Shaping a minibinder against a DinB family protein

A helical arginine stands at one side of this site, its positive charge near a stretch of loops rich in methionine, proline and valine. The target is a DinB family protein from a Flavobacteriales bacterium, and the starting binder had three helices and 63 residues. Every structure here is a model, and each gain, loss or tie was calculated, never measured.

Target sequence: MKYEKTTKLYLDKLAVYQEEHLQAIPPDEGWSLGQVYVHLILANDHFFLKNAKRCLSKEDTQRGGRKNRNGKIIFLLGGFPNMKYKMPKAVEVIPRPPESLEELRGKLLKSIDIGKEIAKQLEGYDPKEKIQHPAFGYLNAKEWFNMCEMHFRHHLRQIKSLEKFLSIRNN

Starting binder: SKDERIVKEFRKFLRKRIRGVKKDLKDLGPDEGDIENLKHLQTLLKNVKTAEDVDKMKIEFAL

Predicted complex (target, then binder):
């Protein structure tokens, strides 16, 4: 399953980081490694997996509805397109840095396990129960779940750039 | 104030997204999903009043 492959990659990378790597801010003043991991966990827990669960339980869903053009593209290609609209810095979601590797690993494992449980429930899902994504249109439970892995893959370029900045070598 | 700036900037962001969807509809032709997305964005813009509203909504736009 792509979800397990991509999440394992993130776990394996985390296992070779040191505490100081989590906090170091890159020269462009973007996010630290710790902040990228926290962002991914928060997006899964409070958005993608939350809405997948709501679709599965029929909570505040609509039967039917369509993906917009960008949504059709991401699910056809299996990955996020180049996004044209970035949030301004004044309203940017700035992830809290984690306190430790131990805390971050624990939260990541918990989030991954929730995703695995949702994946089991998808075998009987109703594809017409949908919730609207503000960028991609109406998505069903499977599509909301699949966004977790797509989002992890989307951030790999950022992760690799940070690893290069920190001189972290991964084979 | 800081809260007023946050609301103002988020509303500006929403207006930029709305203009982009309108441009796509003009340039690429009609699409039911884009029309529904436009209505959704317009509803968000109408309803965002406080910094707390921004905090609740902004995770859905963070990639």
């Amino acid at each position: 399953m792509k979800y397990e492959k991509t999440t394992k990659l993130y776990l394996d990378k985390l296992a070779v980081y040191q505490e100081e790597h989590l906090q170091a801010i890159p020269p462009d003043e973007g996010w630290s490694l710790g902040q990228v991991y926290v962002h991914l966990i928060l997006a899964n827990d409070h958005f993608f997996l939350k809405n997948a669960k709501r679709c599965l339980s029929k909570e505040d869903t609509q039967r039917g509805g369509r993906k917009n053009r960008n949504g059709k593209i991401i699910f056809l290609l299996g990955g996020f397109p180049n996004m044209k609209y970035k949030m301004p810095k004044a309203v940017e979601v700035i992830p809290r840095p984690p306190e430790s590797l131990e805390e971050l690993r624990g939260k990541l494992l918990k989030s991954i396990d929730i995703g695995k449980e949702i994946a089991k429930q998808l075998e009987g899902y109703d594809p017409k129960e949908k919730i609207q994504h503000p960028a991609f249109g109406y998505l069903n439970a499977k599509e909301w779940f699949n966004m977790c892995e797509m989002h992890f893959r989307h951030h790999l370029r950022q992760i690799k750039s940070l690893e290069k900045f920190l001189s972290i070598r991964n084979n | 104030s800081k809260d007023e700036r946050i609301v103002k900037e988020f509303r500006k962001f929403l207006r930029k997204r709305i203009r982009g969807v309108k441009k796509d509809l003009k340039d690429l032709g009609p699409d039911e999903g884009d029309i529904e997305n436009l209505k959704h964005l317009q509803t968000l813009l109408k309803n965002v009043k406080t910094a707390e509203d921004v905090d609740k909504m902004k995770i859905e736009f963070a990639l």

Each mutant was compared with the parent, the best design up to that point. Mutated residues always belong to the binder, and the partners they touch belong to the target.

We began with F13D+D31Q. Phe13, in helix 1, lay against Tyr85 through Pro88, while loop residue Asp31 touched Arg69 and paired with Lys72. The mutant was predicted to bind more weakly. It had no reliable pose, and losing either the greasy ring or the salt bridge could have been responsible.

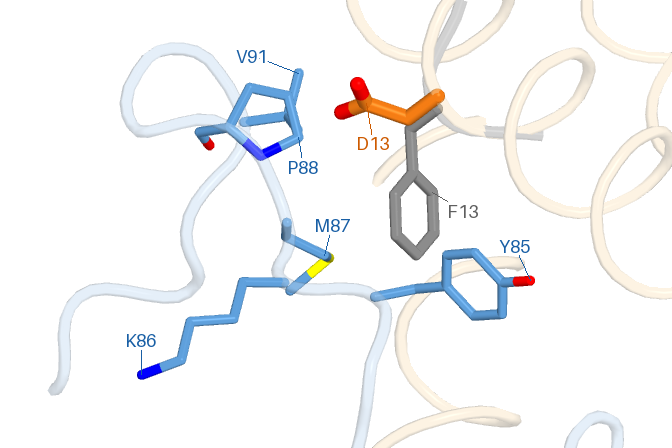
F13D overlaid on the parent's pose near Tyr85 to Pro88, with the old side chain gray, the new one orange and target residues blue. These views use one predicted model apiece and draw its polar contacts as dashes; a bond that most other predictions lack is treated as absent in the text.

In G33Y+E60V, Gly33 of helix 2 had grazed Arg66, Lys67 and Asn68, and Glu60 of helix 3 had rested on Phe47 and Pro134. This pair scored below the parent. The model could not place it confidently; perhaps tyrosine crowded the target loop, or valine lacked reach.

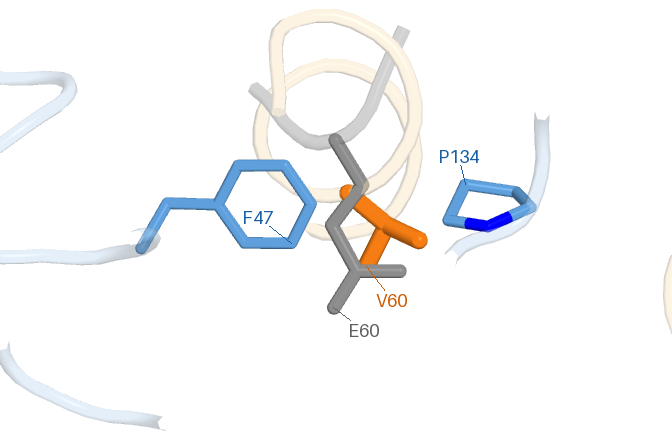
E60V overlaid on the parent's pose, beside Phe47 and Pro134.

Next came N37T+K58R. Asn37, in helix 2, hydrogen-bonded to Asn68 and the Pro134 backbone, and Lys58, in helix 3, lay across Met87 and Val93. The mutant was predicted to bind much more tightly and became the parent. Thr37 kept only the Asn68 bond, while Arg58 retained the packing and added a bond to the Val91 backbone. The binder's Glu36 and His40 also gained hydrogen bonds, so a better overall fit may have contributed.

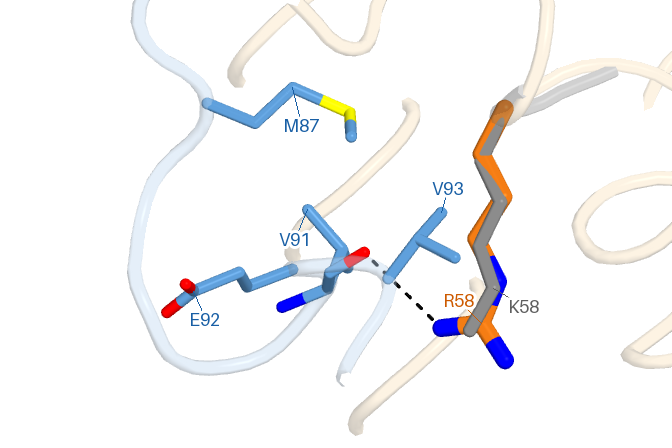
K58R with Met87, Val91, Glu92 and Val93.

F10P+D24H altered helix 1, where Phe10 contacted Val91 and Asp24 brushed Arg69. It ranked lower. Both contacts survived, but the binder's Phe61 lost Met87 and its Leu63 lost a backbone bond to His155. Proline may have disturbed the helix.

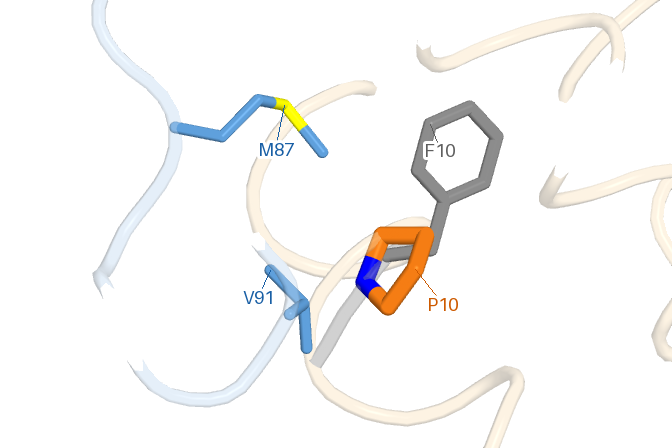
F10P near Met87 and Val91.

G33Q+R58F replaced the glycine beside the Arg66 loop and the arginine bonded to Val91. The combination was predicted to be severely damaging. No convincing pose emerged. Phenylalanine's ring cannot donate that hydrogen bond, and glutamine may have been too bulky for position 33.

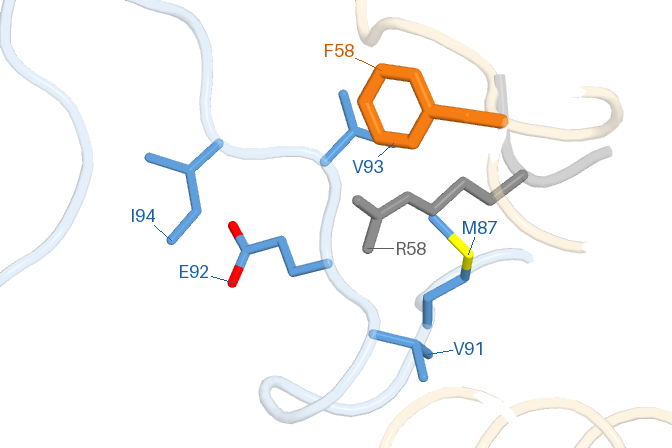
R58F overlaid on the parent's pose, near Met87 and Val91 to Ile94.

For E36M+F61I, Glu36 in helix 2 had touched Tyr138 and bonded to the Arg66 backbone and, through its own backbone, to Gln132. Phe61 in helix 3 had spanned Met87 and Pro134. The mutant scored far below the parent. Met36 dropped the Arg66 bond, and positions 60 and 61 both lost Pro134, suggesting that isoleucine could not bridge what the ring had.

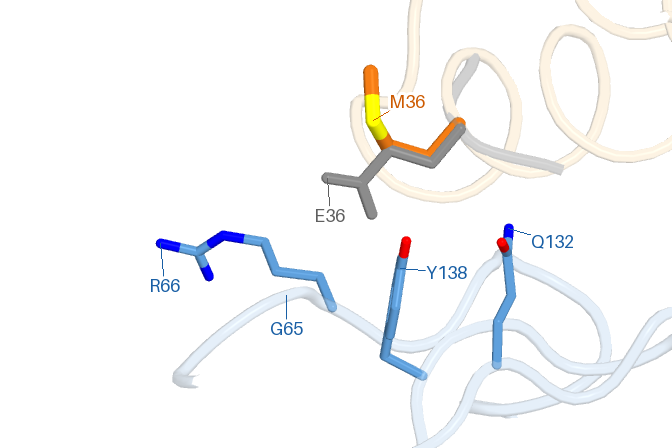
E36M among Gly65, Arg66, Gln132 and Tyr138.

R58K+E60D restored lysine over Met87 and Val93 and shortened the acid on Phe47 and Pro134. It was predicted to weaken binding sharply. Yet both residues kept their partners, including the Val91 bond, so the contacts left this result unexplained.

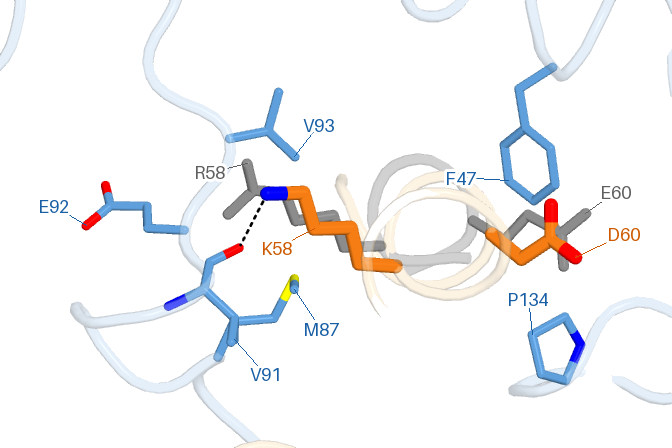
R58K and E60D with Phe47, Met87, Val91 to Val93 and Pro134.

R17N+E60D paired the same shortening with a change in helix 1, where Arg17 skimmed Tyr85, Pro134 and Ala135. This mutant ranked lower. Asn17 had no lasting contact, while Asp60 kept its packing. The shared aspartate was a suspect, though it was never tested alone.

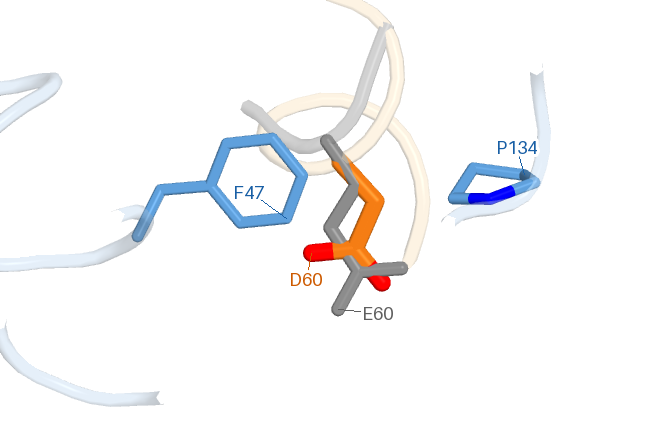
E60D beside Phe47 and Pro134.

E36K+A62K put lysines in place of the glutamate on Tyr138 and a tail alanine lightly touching His39, Met87, Val93 and His151. The prediction was for much weaker binding. The pose became uncertain; Lys36 may have been repelled by Arg66, or Lys62 may have lacked room.

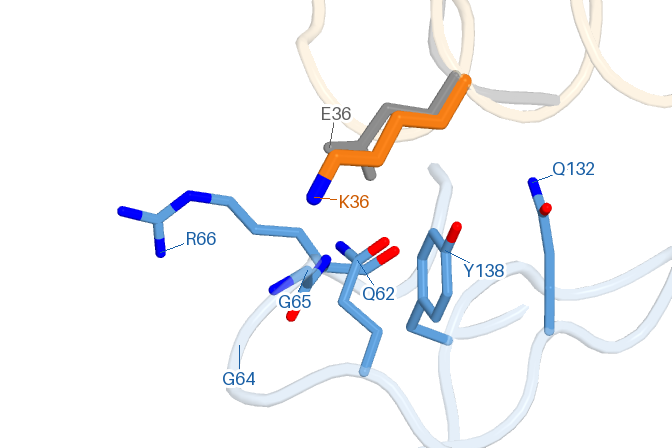
E36K overlaid on the parent's pose, near Arg66, Gln132 and Tyr138.

F10M+E36W exchanged the ring on Val91 and the glutamate between Arg66, Gln132 and Tyr138. It scored below the parent. Met10 still reached Val91, and Trp36 lay on Gly65 and Tyr138 without either hydrogen bond. Added bulk seemed a poor trade for polar contacts.

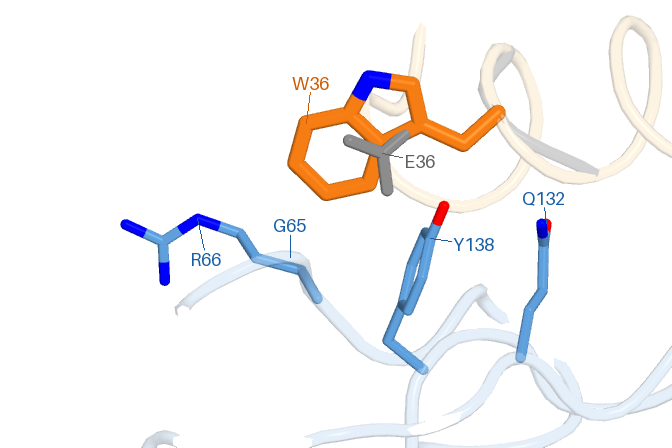
E36W among Gly65, Arg66, Gln132 and Tyr138.

In I59V+L63I, Ile59 of helix 3 had glanced off Ala43, Phe47 and Val93. Terminal Leu63 had nestled against Phe80 and Tyr85, its backbone bonded to His155. These conservative swaps were predicted to be very damaging. Val59 grazed only Phe47, and Ile63 gave up its contacts for a backbone bond to His39, perhaps because its earlier branching fitted poorly.

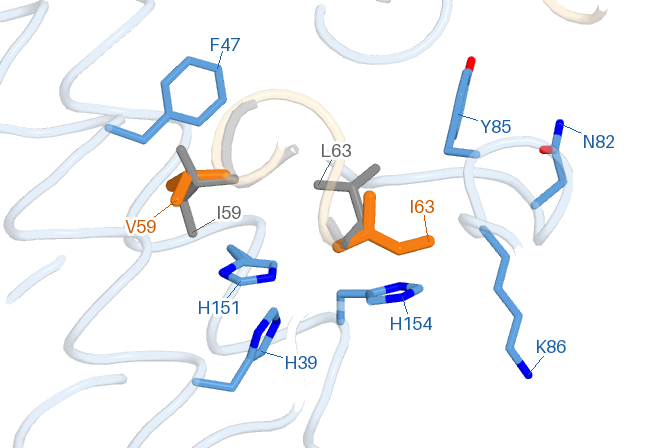
L63I and I59V with target residues including His39, Phe47 and Tyr85.

E36D+E60Q shortened the acid on Tyr138 and neutralized the one on Phe47 and Pro134. Predicted to strengthen binding, both mutations were carried forward. Asp36 kept Gln132 and Tyr138 but lost the Arg66 bond, which was apparently dispensable. Gln60 packed as before, plausibly offering the same reach without a charge against nonpolar partners.

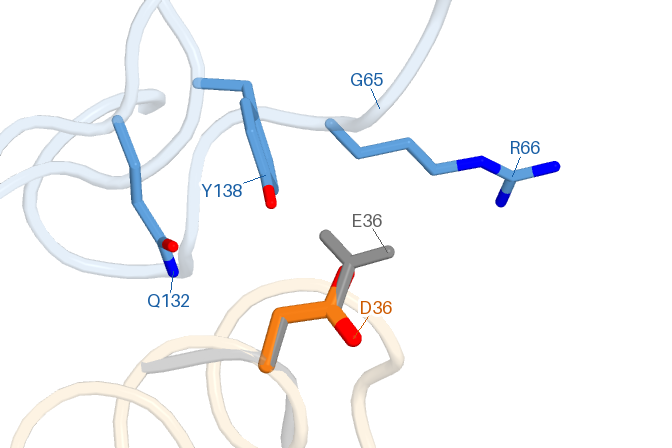
E36D among Gly65, Arg66, Gln132 and Tyr138.

D34T+L44M changed helix 2, where Asp34 held Arg69 by a salt bridge and a bond to its backbone, and Leu44 had no regular partner. The mutant ranked higher and took over as parent. Thr34 kept the backbone bond, and Met44 just reached Pro134. The binder's Asp24 now paired with Arg69 and its Phe10 gained Met87, which may have more than repaid the lost bridge.

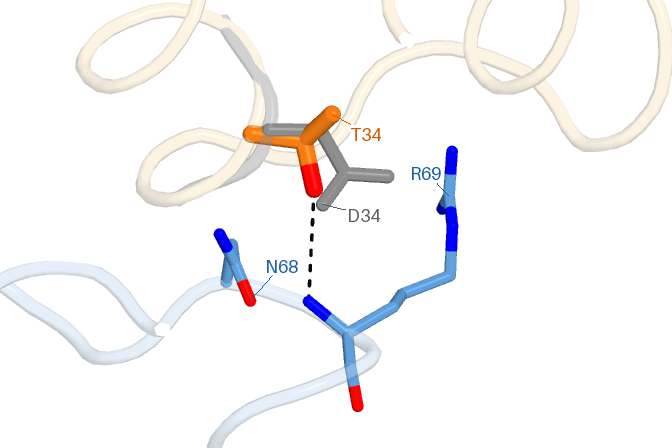
D34T beside Asn68 and Arg69.

D31L+A62M replaced the aspartate at Arg69 and Lys72 and the alanine now resting on Val93. It scored far below the parent. With no dependable pose, a missing charge and a crowded tail were both possible causes.

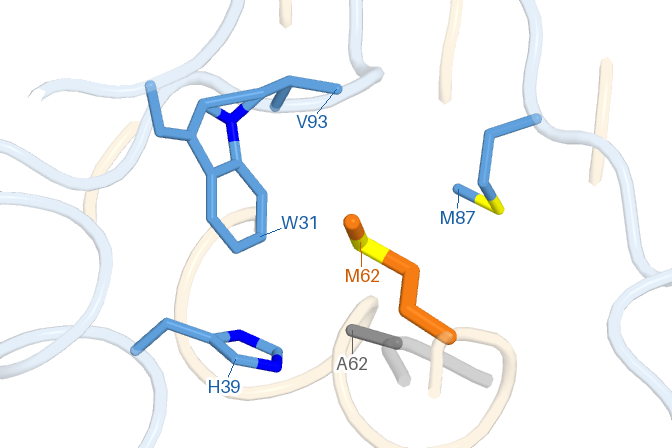
A62M overlaid near the target's Trp31, His39, Met87 and Val93.

D24S+D31A removed the acids paired with Arg69 and Lys72, respectively. This was predicted to weaken binding greatly. Neither replacement held a contact, the binder shifted, and its Leu28, Gly29 and Glu32 lost their arginine partners. The acids had probably anchored this end.

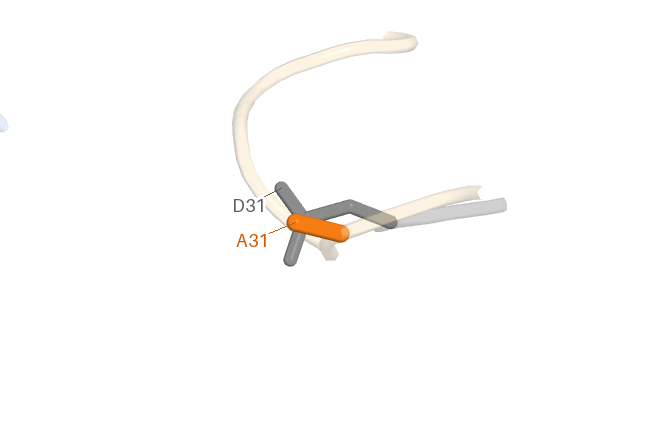
D31A with the earlier binder laid onto the new pose, and no target residue near enough to draw.

F10A+Q60I swapped the ring on Met87 and Val91 and the amide on Phe47 and Pro134. The mutant ranked much lower. Ile60 kept both partners, but Ala10 scarcely reached Val91, and the binder's Arg58 lost Met87. Thinner coverage of that loop was a likely cost.

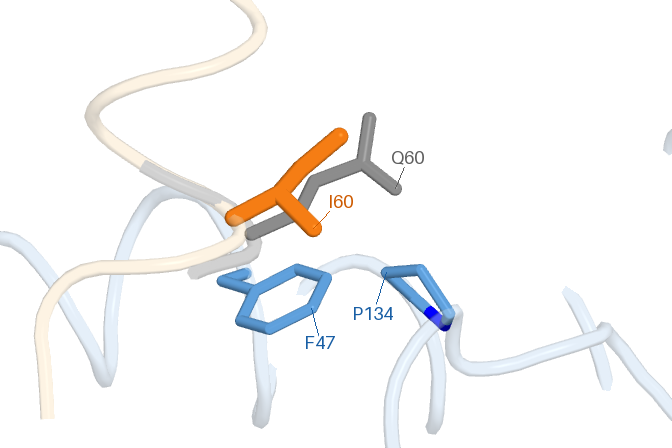
Q60I beside Phe47 and Pro134.

F10Y+R17H added a hydroxyl to that same ring and replaced the arginine grazing Tyr85 and Ala135. It was predicted to bind more weakly. Tyr10 kept both partners and His17 brushed Pro134, so the contacts offered no clear reason.

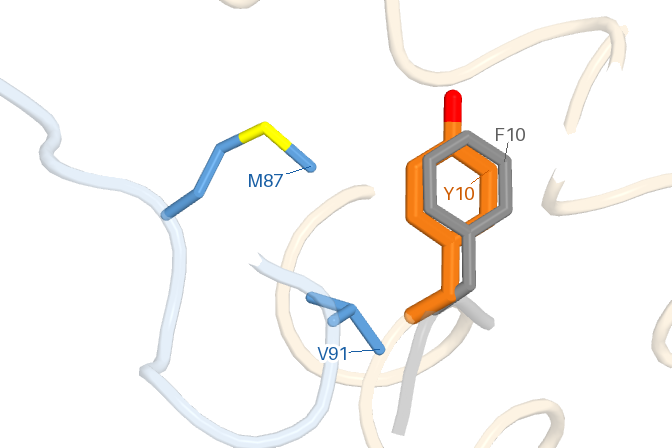
F10Y near Met87 and Val91.

The best design thus carried D34T+E36D+N37T+L44M+K58R+E60Q. It ranked far above the start, with a confidently modelled interface.

Final binder: SKDERIVKEFRKFLRKRIRGVKKDLKDLGPDEGTIDTLKHLQTMLKNVKTAEDVDKMRIQFAL

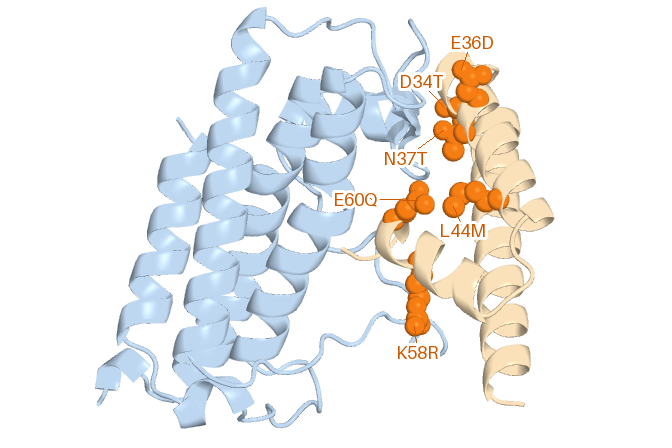
The final complex, target pale blue and binder pale orange, with side chains changed from the start as orange spheres.

What did this target want? Mutations came in pairs, so preferences at single positions remain inferences. The predictions favored phenylalanines at binder positions 10, 13 and 61, covering the target's Met87, Pro88, Val91 and Pro134, with Arg58 lying on that surface and bonding to the backbone of Val91 and Glu92. They favored neutral Gln60 against Phe47, and a small Ala62 followed by Leu63 against Phe80.

On the basic side, they favored acids at binder positions 24, 31 and 32, facing the target's Arg69, Lys72 and Arg66. Threonines at 34 and 37 supplied hydrogen bonds, and a short acid at 36 suited Tyr138. The changes to avoid, by these predictions, were removing the acids at 24 and 31, replacing the phenylalanines, enlarging positions 33 or 62, putting bulk or positive charge at 36, and using aspartate, valine or isoleucine at 60.